User: One exposed phenylalanine stands out on this target, a helicase-associated protein from Micrococcaceae, or perhaps one domain of it. Here are the two starting sequences.
Target: MLDEKKTIESVARFFAEHGRWPSAASSSSYESAAGIWLNLQRVADTAGTIDPFRASFLDQHLPGWRACSEDIWQERARDASDFILAHGRLPAFNAEAKGEQLIAIWLANQRALKQGDQLPFARLTWLDAHCPGWLGELPAKTIRVTRPVFGLKRHPS
Starting binder, a 73-residue minibinder: MEETVREALKLLIRESGENSGEPFDPEVVSSLEDAVDRMPDSNLEIVLVAIAESPGESPLNILLAFLEEARRQ

Backbone model:
Amino acid sequence: MLDEKKTIESVARFFAEHGRWPSAASSSSYESAAGIWLNLQRVADTAGTIDPFRASFLDQHLPGWRACSEDIWQERARDASDFILAHGRLPAFNAEAKGEQLIAIWLANQRALKQGDQLPFARLTWLDAHCPGWLGELPAKTIRVTRPVFGLKRHPS
Amino acid sequence: MEETVREALKLLIRESGENSGEPFDPEVVSSLEDAVDRMPDSNLEIVLVAIAESPGESPLNILLAFLEEARRQ
């Protein structure tokens, strides 16, 4: 019996039971592992390297597994909101828990998009409403809209 | 984490830097590849998942965001 087939069946049961895909950012190690696995399938699909047999099997057993960009964003945004509201703080980049690290990096990406004027208004509005303090404790000027983080002249080590 | 994972990420970075609307300086791309070589395995997994969770965004930009956050430690 292939470990792969067992994983697909497990993810299907998760979706049937919860009405959502497992989250890589979950504090449950079981859910986190399933979410990571699913996201790696999505990367392989996007890159065109996924085994066609596997892609067909996923379509059959996990309808909607190729979640659209908006669905993926909403899942991560909800994870971020849940974390902030439950803990009263932003997730730490250097946290030991992998799920917390993932949320922290995801929020950093949203901040970078906002600084570059690339964050769609609907997403900005949602984060402002549901993720108190998501821009960080630093004011917008400290984060600086002129920041070159995605700048083309820095050589990060 | 396997050496093939590091090589895959380096290929994504190089491809992203060559195909962007504003191609990056080759020295910047090479420096990022060196950083991937030095990166702990746990960080590589995090970066790859972050790429998966940001469809339509450049893998190079996601790596840059990760490295900038690490520098702010």
């Amino acid at each position: 019996m292939l470990d792969e087939k067992k994983t697909i069946e497990s993810v299907a049961r998760f979706f049937a039971e919860h009405g959502r895909w497992p989250s890589a950012a979950s504090s449950s190690s079981y859910e986190s592992a399933a979410g990571i696995w699913l996201n790696l399938q999505r990367v392989a699909d996007t890159a065109g390297t996924i085994d066609p047999f596997r892609a067909s099997f996923l379509d059959q057993h996990l309808p909607g597994w190729r979640a659209c960009s908006e669905d993926i964003w909403q899942e991560r945004a909800r994870d971020a909101s849940d974390f902030i509201l439950a803990h009263g703080r932003l997730p730490a980049f250097n946290a030991e828990a992998k799920g917390e690290q993932l949320i922290a990096i995801w929020l950093a990406n949203q901040r970078a998009l906002k600084q570059g004027d690339q964050l769609p208004f609907a997403r900005l509005t949602w984060l402002d409403a549901h993720c108190p303090g998501w821009l960080g404790e630093l004011p917008a000027k400290t984060i600086r809209v002129t920041r070159p983080v995605f700048g083309l002249k820095r050589h990060p080590s | 984490m396997e050496e093939t994972v590091r090589e895959a990420l380096k290929l994504l970075i190089r491809e992203s830097g060559e195909n962007s609307g504003e191609p990056f300086d080759p020295e910047v791309v090479s420096s990022l590849e060196d950083a991937v070589d030095r990166m702990p395995d746990s960080n590589l997994e995090i970066v790859l998942v972050a790429i998966a969770e940001s469809p339509g965004e450049s893998p190079l930009n996601i790596l840059l965001a990760f490295l900038e956050e690490a520098r702010r430690q």
How does the binder meet that phenylalanine, and what else does it hold?

Reply: The phenylalanine is the target's F93, and the binder's last helix covers it with F66, E69 and A70, while Q73 just beyond adds a hydrogen bond to the target's N94. The helix before that runs along a greasier strip: binder I46 and V49 lie against target L102, and A52 against target N39. Charge pairs flank it, binder E45 with target K98 and binder E53 with target R76. Every structure and every outcome here is computed, judged by a structure prediction model's interface score, with no lab measurement behind it.

User: Take E57I first. E57 sits in the loop between those two helices and only grazes the target's L113. Does a greasy side chain do better there?

Reply: Predicted affinity falls sharply, so E57 stays. The model no longer places the binder with confidence, which leaves no new contacts to read. The faint touch on L113 doesn't explain so large a drop. All that is certain is that I57 gives up a negative charge and the ability to hydrogen bond.

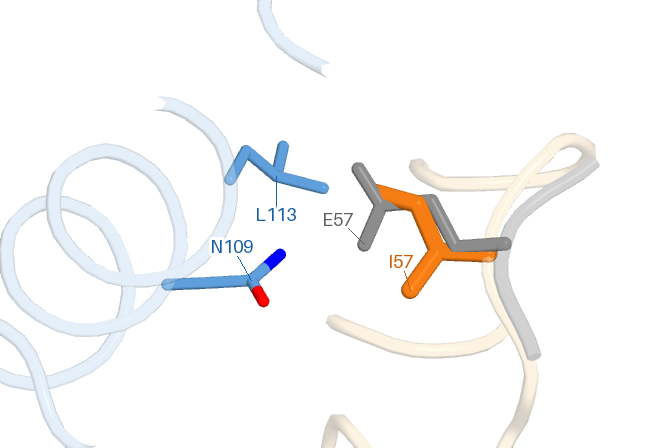
Close-up of E57I, with the old side chain in gray, the new one in orange and the target's N109 and L113 in blue. The close-ups each come from a single predicted structure, whose polar contacts are dashed; the discussion ignores those that don't recur across predictions.

User: The next step joins two replacements, F24L + F66K. F24 is in a loop without a lasting target contact, while F66 lies on the target's F93 and I105. What happens?

Reply: The double variant is expected to be a weaker binder, and the best design so far is still the starting one. Its placement is uncertain, so K66's new surroundings can't be described. A charged lysine is probably a poor stand-in for an aromatic ring between F93 and I105, but the pair was changed together and F24L may share the blame.

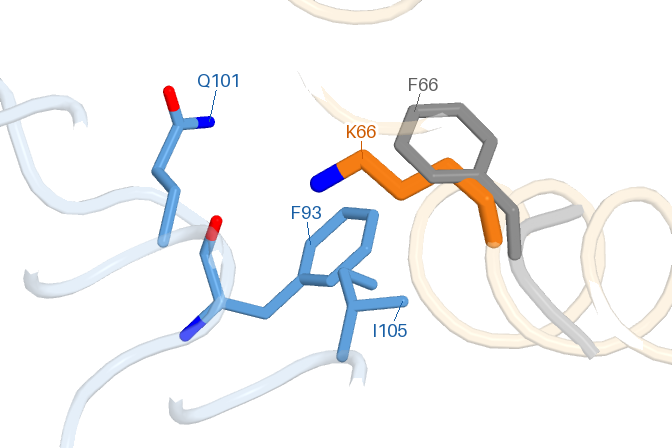
Close-up of F66K, laid onto the earlier design's pose, with the target's F93, Q101 and I105.

User: Then keep position 66 greasy and drop only the ring: F66I, alone. The old contacts are the same, F93 and I105 on the target.

Reply: A steep fall in predicted affinity follows, and F66 is kept. Again the model commits to no placement. Isoleucine is nonpolar too, so greasiness alone seems not to be enough; the likely loss is the broad, flat ring that can lie against F93.

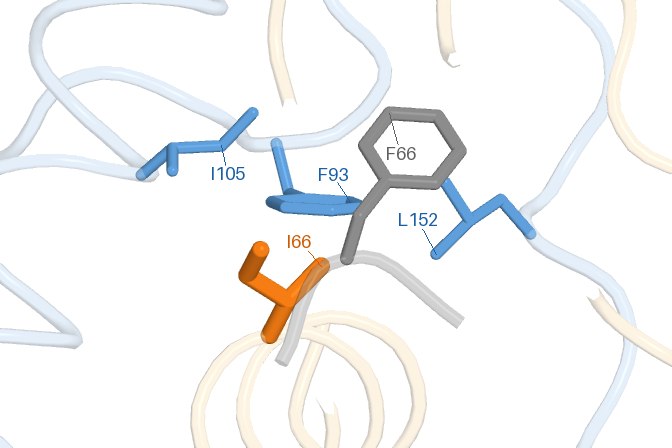
Close-up of F66I, with the target's F93, I105 and L152.

User: What about P55R? P55 is in the loop after the third helix and rests on the target's S69 and I72.

Reply: This one is expected to be a much weaker binder, so the proline remains. No dependable arrangement of R55 comes out of the model. A plausible reason is that a compact, nonpolar residue beside I72 gives way to a long, charged one.

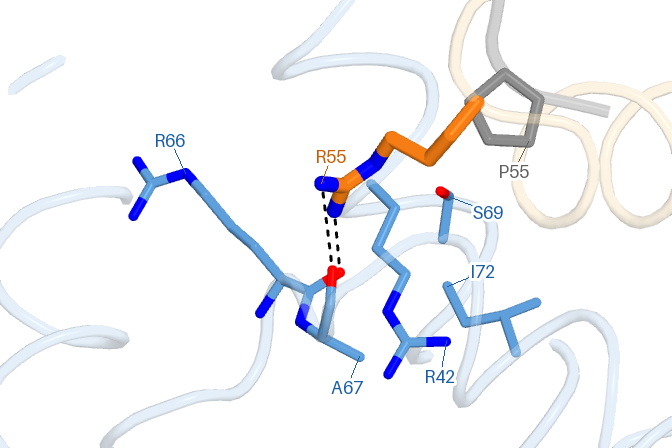
Close-up of P55R, with the target's R42, R66, A67, S69 and I72.

User: One residue earlier, the step is S54Y. S54 comes only lightly near the target's N109. Is there room for a large aromatic?

Reply: Apparently not: predicted affinity falls, though less steeply than with P55R, and S54 stays. The model's placement is too unsure to show where the tyrosine goes. Sheer size is the simplest suspect, since serine is small and tyrosine is not.

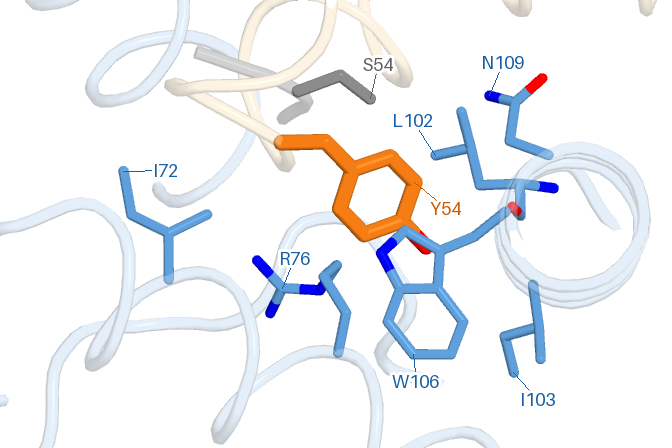
Close-up of S54Y, laid onto the earlier design's pose, with the target's I72, R76, L102, I103, W106 and N109.

User: Now a pair, I46F + E68K. I46, in the third helix, lies on the target's K98 and L102; E68, in the fourth, has no lasting contact.

Reply: Together they bring a large drop in predicted affinity, and neither is carried forward. The interface can't be read with confidence afterwards. Phenylalanine may be too bulky where isoleucine fits, yet E68K also reverses a charge, and nothing here separates the two effects.

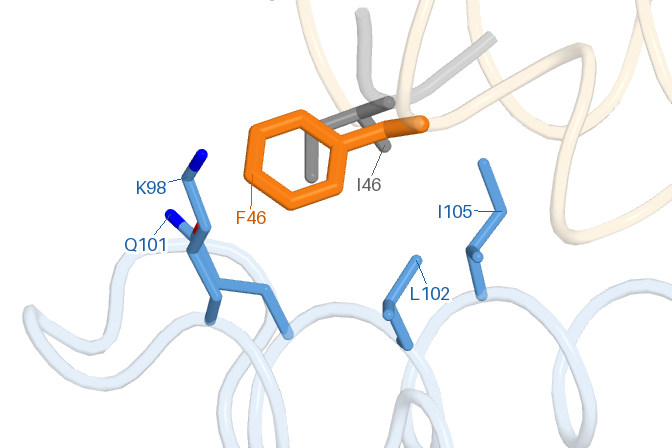
Close-up of I46F, with the target's K98, Q101, L102 and I105.

User: Back to F93, with A70Y + Q73F. A70 touches that ring, and Q73 both touches it and hydrogen bonds to the target's N94. Do two more aromatics help?

Reply: The pair is expected to be a weaker binder, so A70 and Q73 both stay. How the new rings would sit is unclear, as the model has little confidence in the complex. One inference is that F73 can't replace glutamine's side-chain hydrogen bonding; Y70's added bulk could matter as well, and the two can't be told apart.

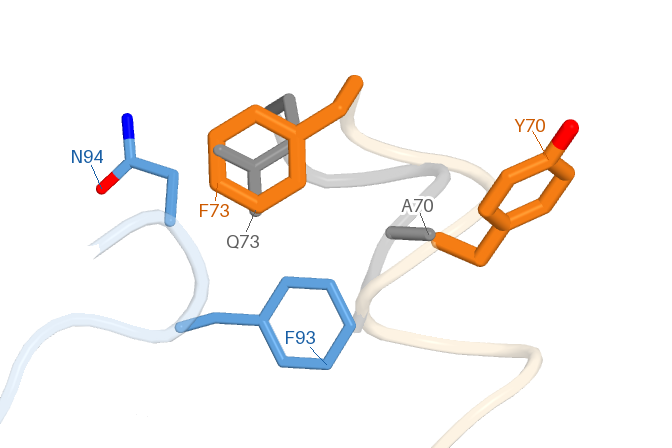
Close-up of A70Y and Q73F, with the target's F93 and N94.

User: The next step is L32Y + E53D. L32 is in the second helix, away from the target. E53 pairs with the target's R76 and hydrogen bonds to its N39. Does a shorter acid still reach?

Reply: It does, and predicted affinity rises, so both replacements are carried forward. D53 keeps the salt bridge to R76 and the hydrogen bond to N39, while Y32 still meets nothing on the target. The contacts are unchanged, so they don't account for the gain, and it can't be assigned to either replacement.

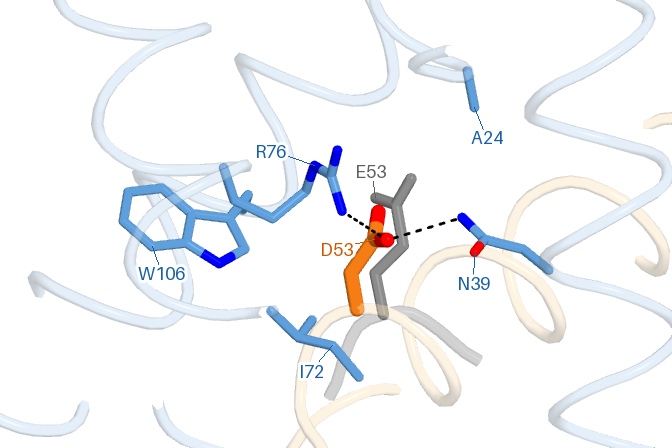
Close-up of E53D, with the target's A24, N39, I72, R76 and W106.

User: With Y32 and D53 in place, consider A50G. A50 faces the target from the middle of the third helix, lightly near L102 and I105.

Reply: The loss is large: the variant is predicted to bind far more weakly than the best design so far, and A50 stays. No reliable set of contacts replaces the old one. Glycine removes the methyl group and makes a helix more flexible, and either could be the cause.

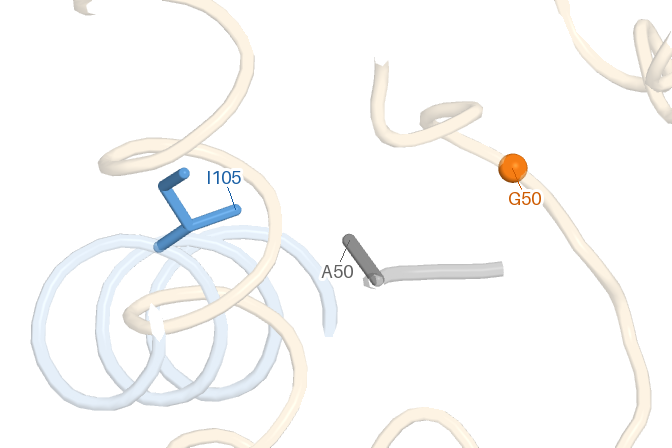
Close-up of A50G, laid onto the earlier design's pose, with the target's I105.

User: And E69R + R72T, both in the last helix? E69 lies against the target's F93, and R72 just reaches its P139.

Reply: Predicted affinity drops a long way, and both original residues are kept. The model can't settle how this version docks. R69 swaps a negative charge for a positive one, with the target's R111 in the neighborhood, so repulsion is possible. R72T came along with it, however, so the fault can't be pinned on one position.

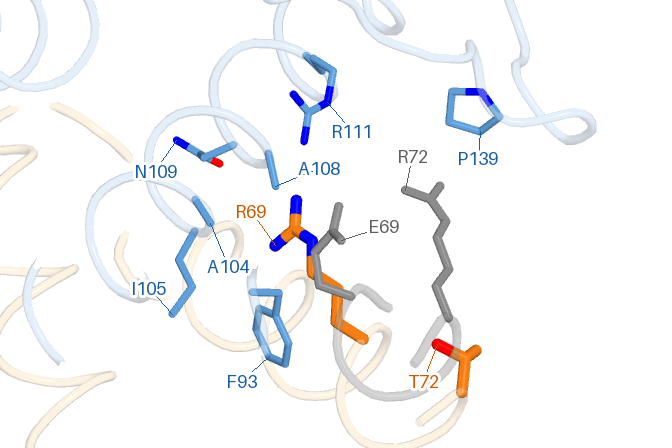
Close-up of E69R and R72T, laid onto the earlier design's pose, with the target's F93, A104, I105, A108, N109, R111 and P139.

User: Next, A65R. A65 is in the same helix and has only a slight contact with the target's N109. Could a longer arm find more to hold?

Reply: It is expected to be a much weaker binder, and A65 remains for now. Whatever R65 might reach, the model doesn't show it with any certainty. A long, charged side chain probably suits this close-set spot poorly.

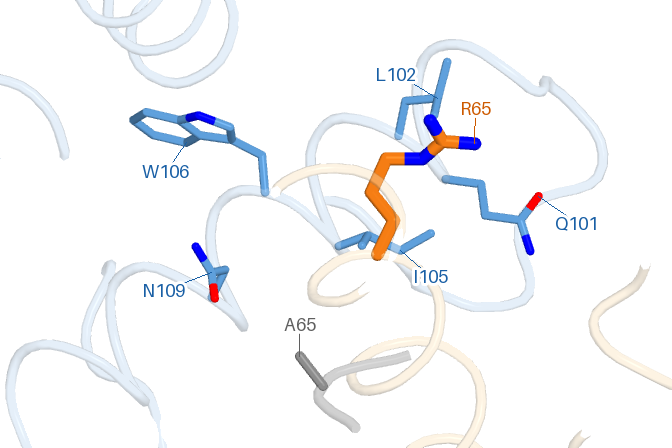
Close-up of A65R, laid onto the earlier design's pose, with the target's Q101, L102, I105, W106 and N109.

User: The same position again, but with a modest, greasy side chain: A65V. The starting point is still that slight contact with N109.

Reply: Here predicted affinity rises, and V65 joins Y32 and D53 in the best design so far. Valine now rests on the target's A108 and N109. The binder shifts a little, and Q73 hydrogen bonds to N94. The likely benefit is a little extra nonpolar surface beside A108, without arginine's length or charge.

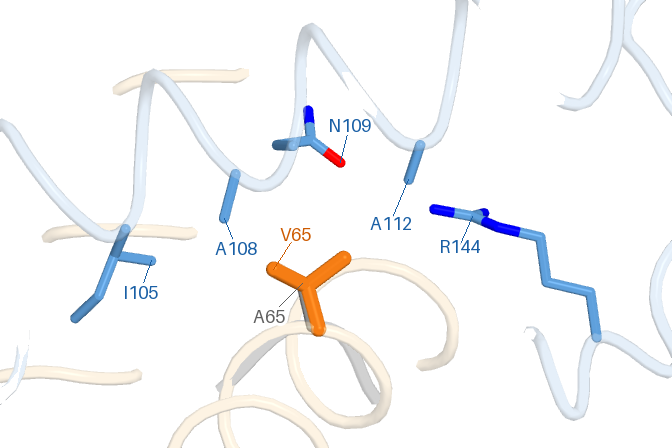
Close-up of A65V, with the target's I105, A108, N109, A112 and R144.

User: What does R72M do? In the current model R72, near the end of the last helix, has no lasting target contact.

Reply: Predicted affinity holds level, so R72 stays. M72 does settle on the target's P139, and the binder's position moves. A new nonpolar contact at the rim seems to be worth little here, or to be offset by the shift.

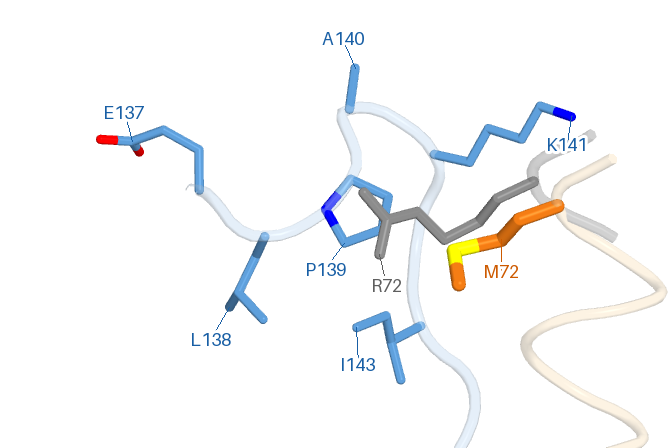
Close-up of R72M, with the target's E137, L138, P139, A140, K141 and I143.

User: Now something away from the interface: L11I, in the first helix. L11 touches nothing on the target.

Reply: The variant is expected to be a stronger binder, and I11 is carried forward. It still makes no contact itself, but the pose shifts: M1 now meets the target's I36, V5 its L40 and L12 its V43. D53 loses its hydrogen bond to N39. The new nonpolar contacts along the first helix may explain the gain, though how I11 brings them about isn't visible.

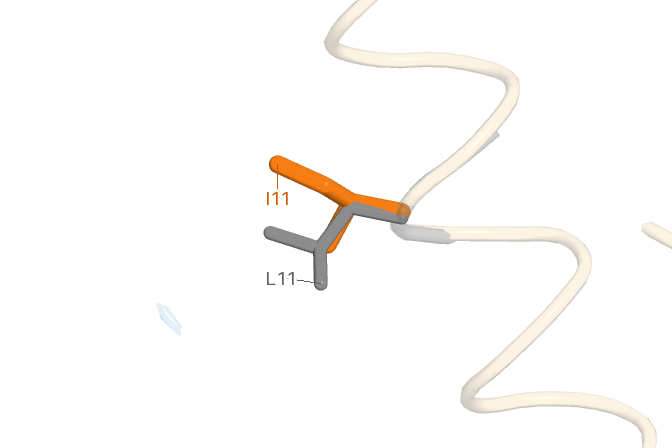
Close-up of L11I, with the old binder laid onto the new pose and no target residue close enough to be drawn.

User: The best design so far now has I11, Y32, D53 and V65. Try A52G on it; A52 is in the third helix, against the target's N39.

Reply: Predicted affinity falls, and A52 is kept. G52 has only light contact with N39, R42, V43 and I72. The shifted pose restores D53's hydrogen bond to N39 and pairs E57 with the target's R123, but M1 and V5 lose their holds on I36 and L40. Losing alanine's methyl and some helix stiffness is a reasonable explanation.

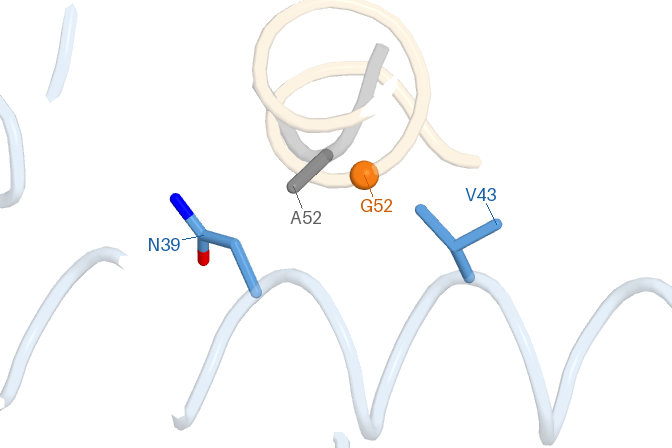
Close-up of A52G, with the target's N39 and V43.

User: Position 50 again, this time A50S. A50 now lies firmly on the target's I105, and serine is only slightly larger.

Reply: Even so, a severe loss of predicted affinity results, and alanine stays. The model offers no trustworthy docking for S50. Serine puts a polar hydroxyl close to nonpolar I105, which may be the trouble.

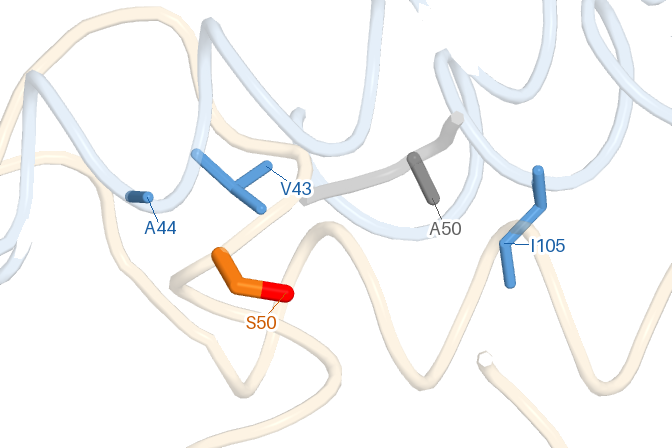
Close-up of A50S, laid onto the earlier design's pose, with the target's V43, A44 and I105.

User: Would V49F fill more of the greasy strip? V49 sits on the target's L102.

Reply: It fills more, yet it is expected to be a weaker binder, so V49 remains. F49 touches I36, N39, L40 and L102, and the backbone of P55 gains a hydrogen bond to S69. In exchange, M1 and E45 come away from I36, and L12 from V43. The larger ring probably displaces neighbors that were already well placed.

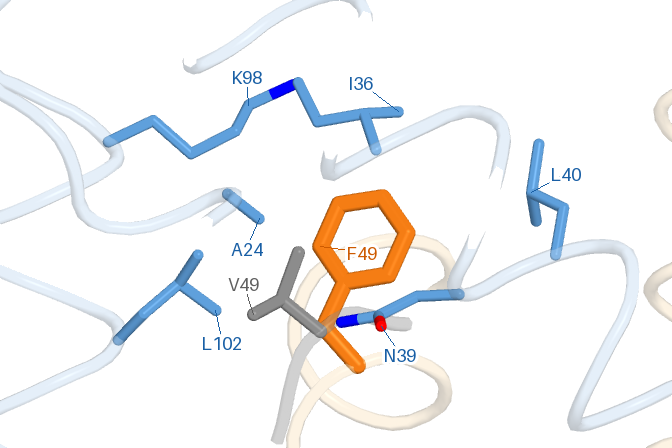
Close-up of V49F, with the target's A24, I36, N39, L40, K98 and L102.

User: And A35I, in the second helix, where A35 has no target contact?

Reply: Predicted affinity is essentially unchanged, and A35 stays. I35 doesn't touch the target either. The pose moves: V49 gains I36 and N39, and L12 trades V43 for A47, while M1 loses I36 and V5 loses L40. Gains and losses seem to cancel.

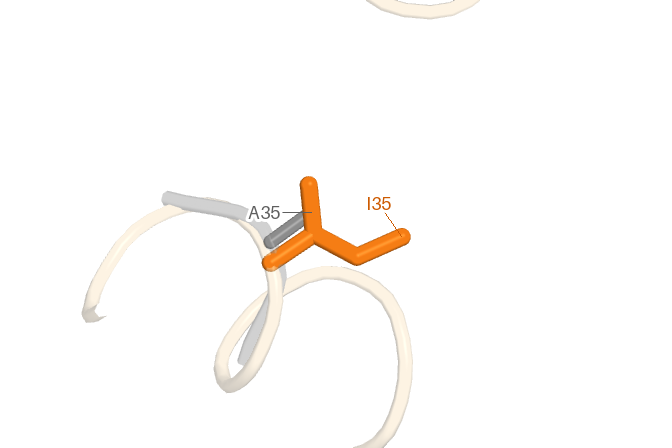
Close-up of A35I, with the old binder laid onto the new pose and no target residue close enough to be drawn.

User: Which design stands as the overall best, and what does it look like?

Reply: It is the starting design with L11I, L32Y, E53D and A65V, and its predicted affinity is far higher than the start's. The model is confident in this interface, where E57 hydrogen bonds to the target's N109, F24 touches V145 and L64 touches I143.
Final binder: MEETVREALKILIRESGENSGEPFDPEVVSSYEDAVDRMPDSNLEIVLVAIADSPGESPLNILLVFLEEARRQ

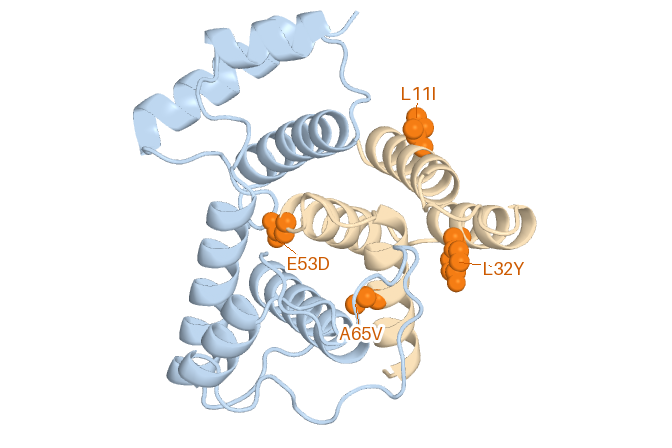
The whole final complex, with the target in pale blue, the binder in pale orange and the side chains that differ from the start as orange spheres.

User: So what does this target want from a binder?

Reply: The predictions favor an aromatic ring at binder position 66, over the target's F93 and I105; isoleucine fails there on its own, and lysine fails in a pair. Along the third helix they favor compact nonpolar side chains: A50 against I105, where both glycine and serine cost a great deal, A52 against N39, and V49 against L102. I46 looks worth keeping too, though I46F was tried only with E68K. P55 suits the surface by S69 and I72 better than arginine does.

At position 65, valine is favored over alanine, and arginine is strongly disfavored. An acid at 53 answers R76, and aspartate and glutamate both make that salt bridge; whether aspartate is better is open, because it arrived with L32Y. E45 opposite K98 follows the same logic but was never varied. Keeping E57 and S54 is also favored, the first for reasons the contacts leave unclear.

What to avoid is mostly excess: bulk at 49 and 54, or a long charged side chain at 55 and 65. Around F93, E69, A70 and Q73 are best left alone, with the caution that their replacements were tested only in pairs. Position 72 tolerates methionine without gaining from it. Finally, L11I shows that a residue with no target contact can still matter to the predicted fit, so the helices behind the interface deserve attention too.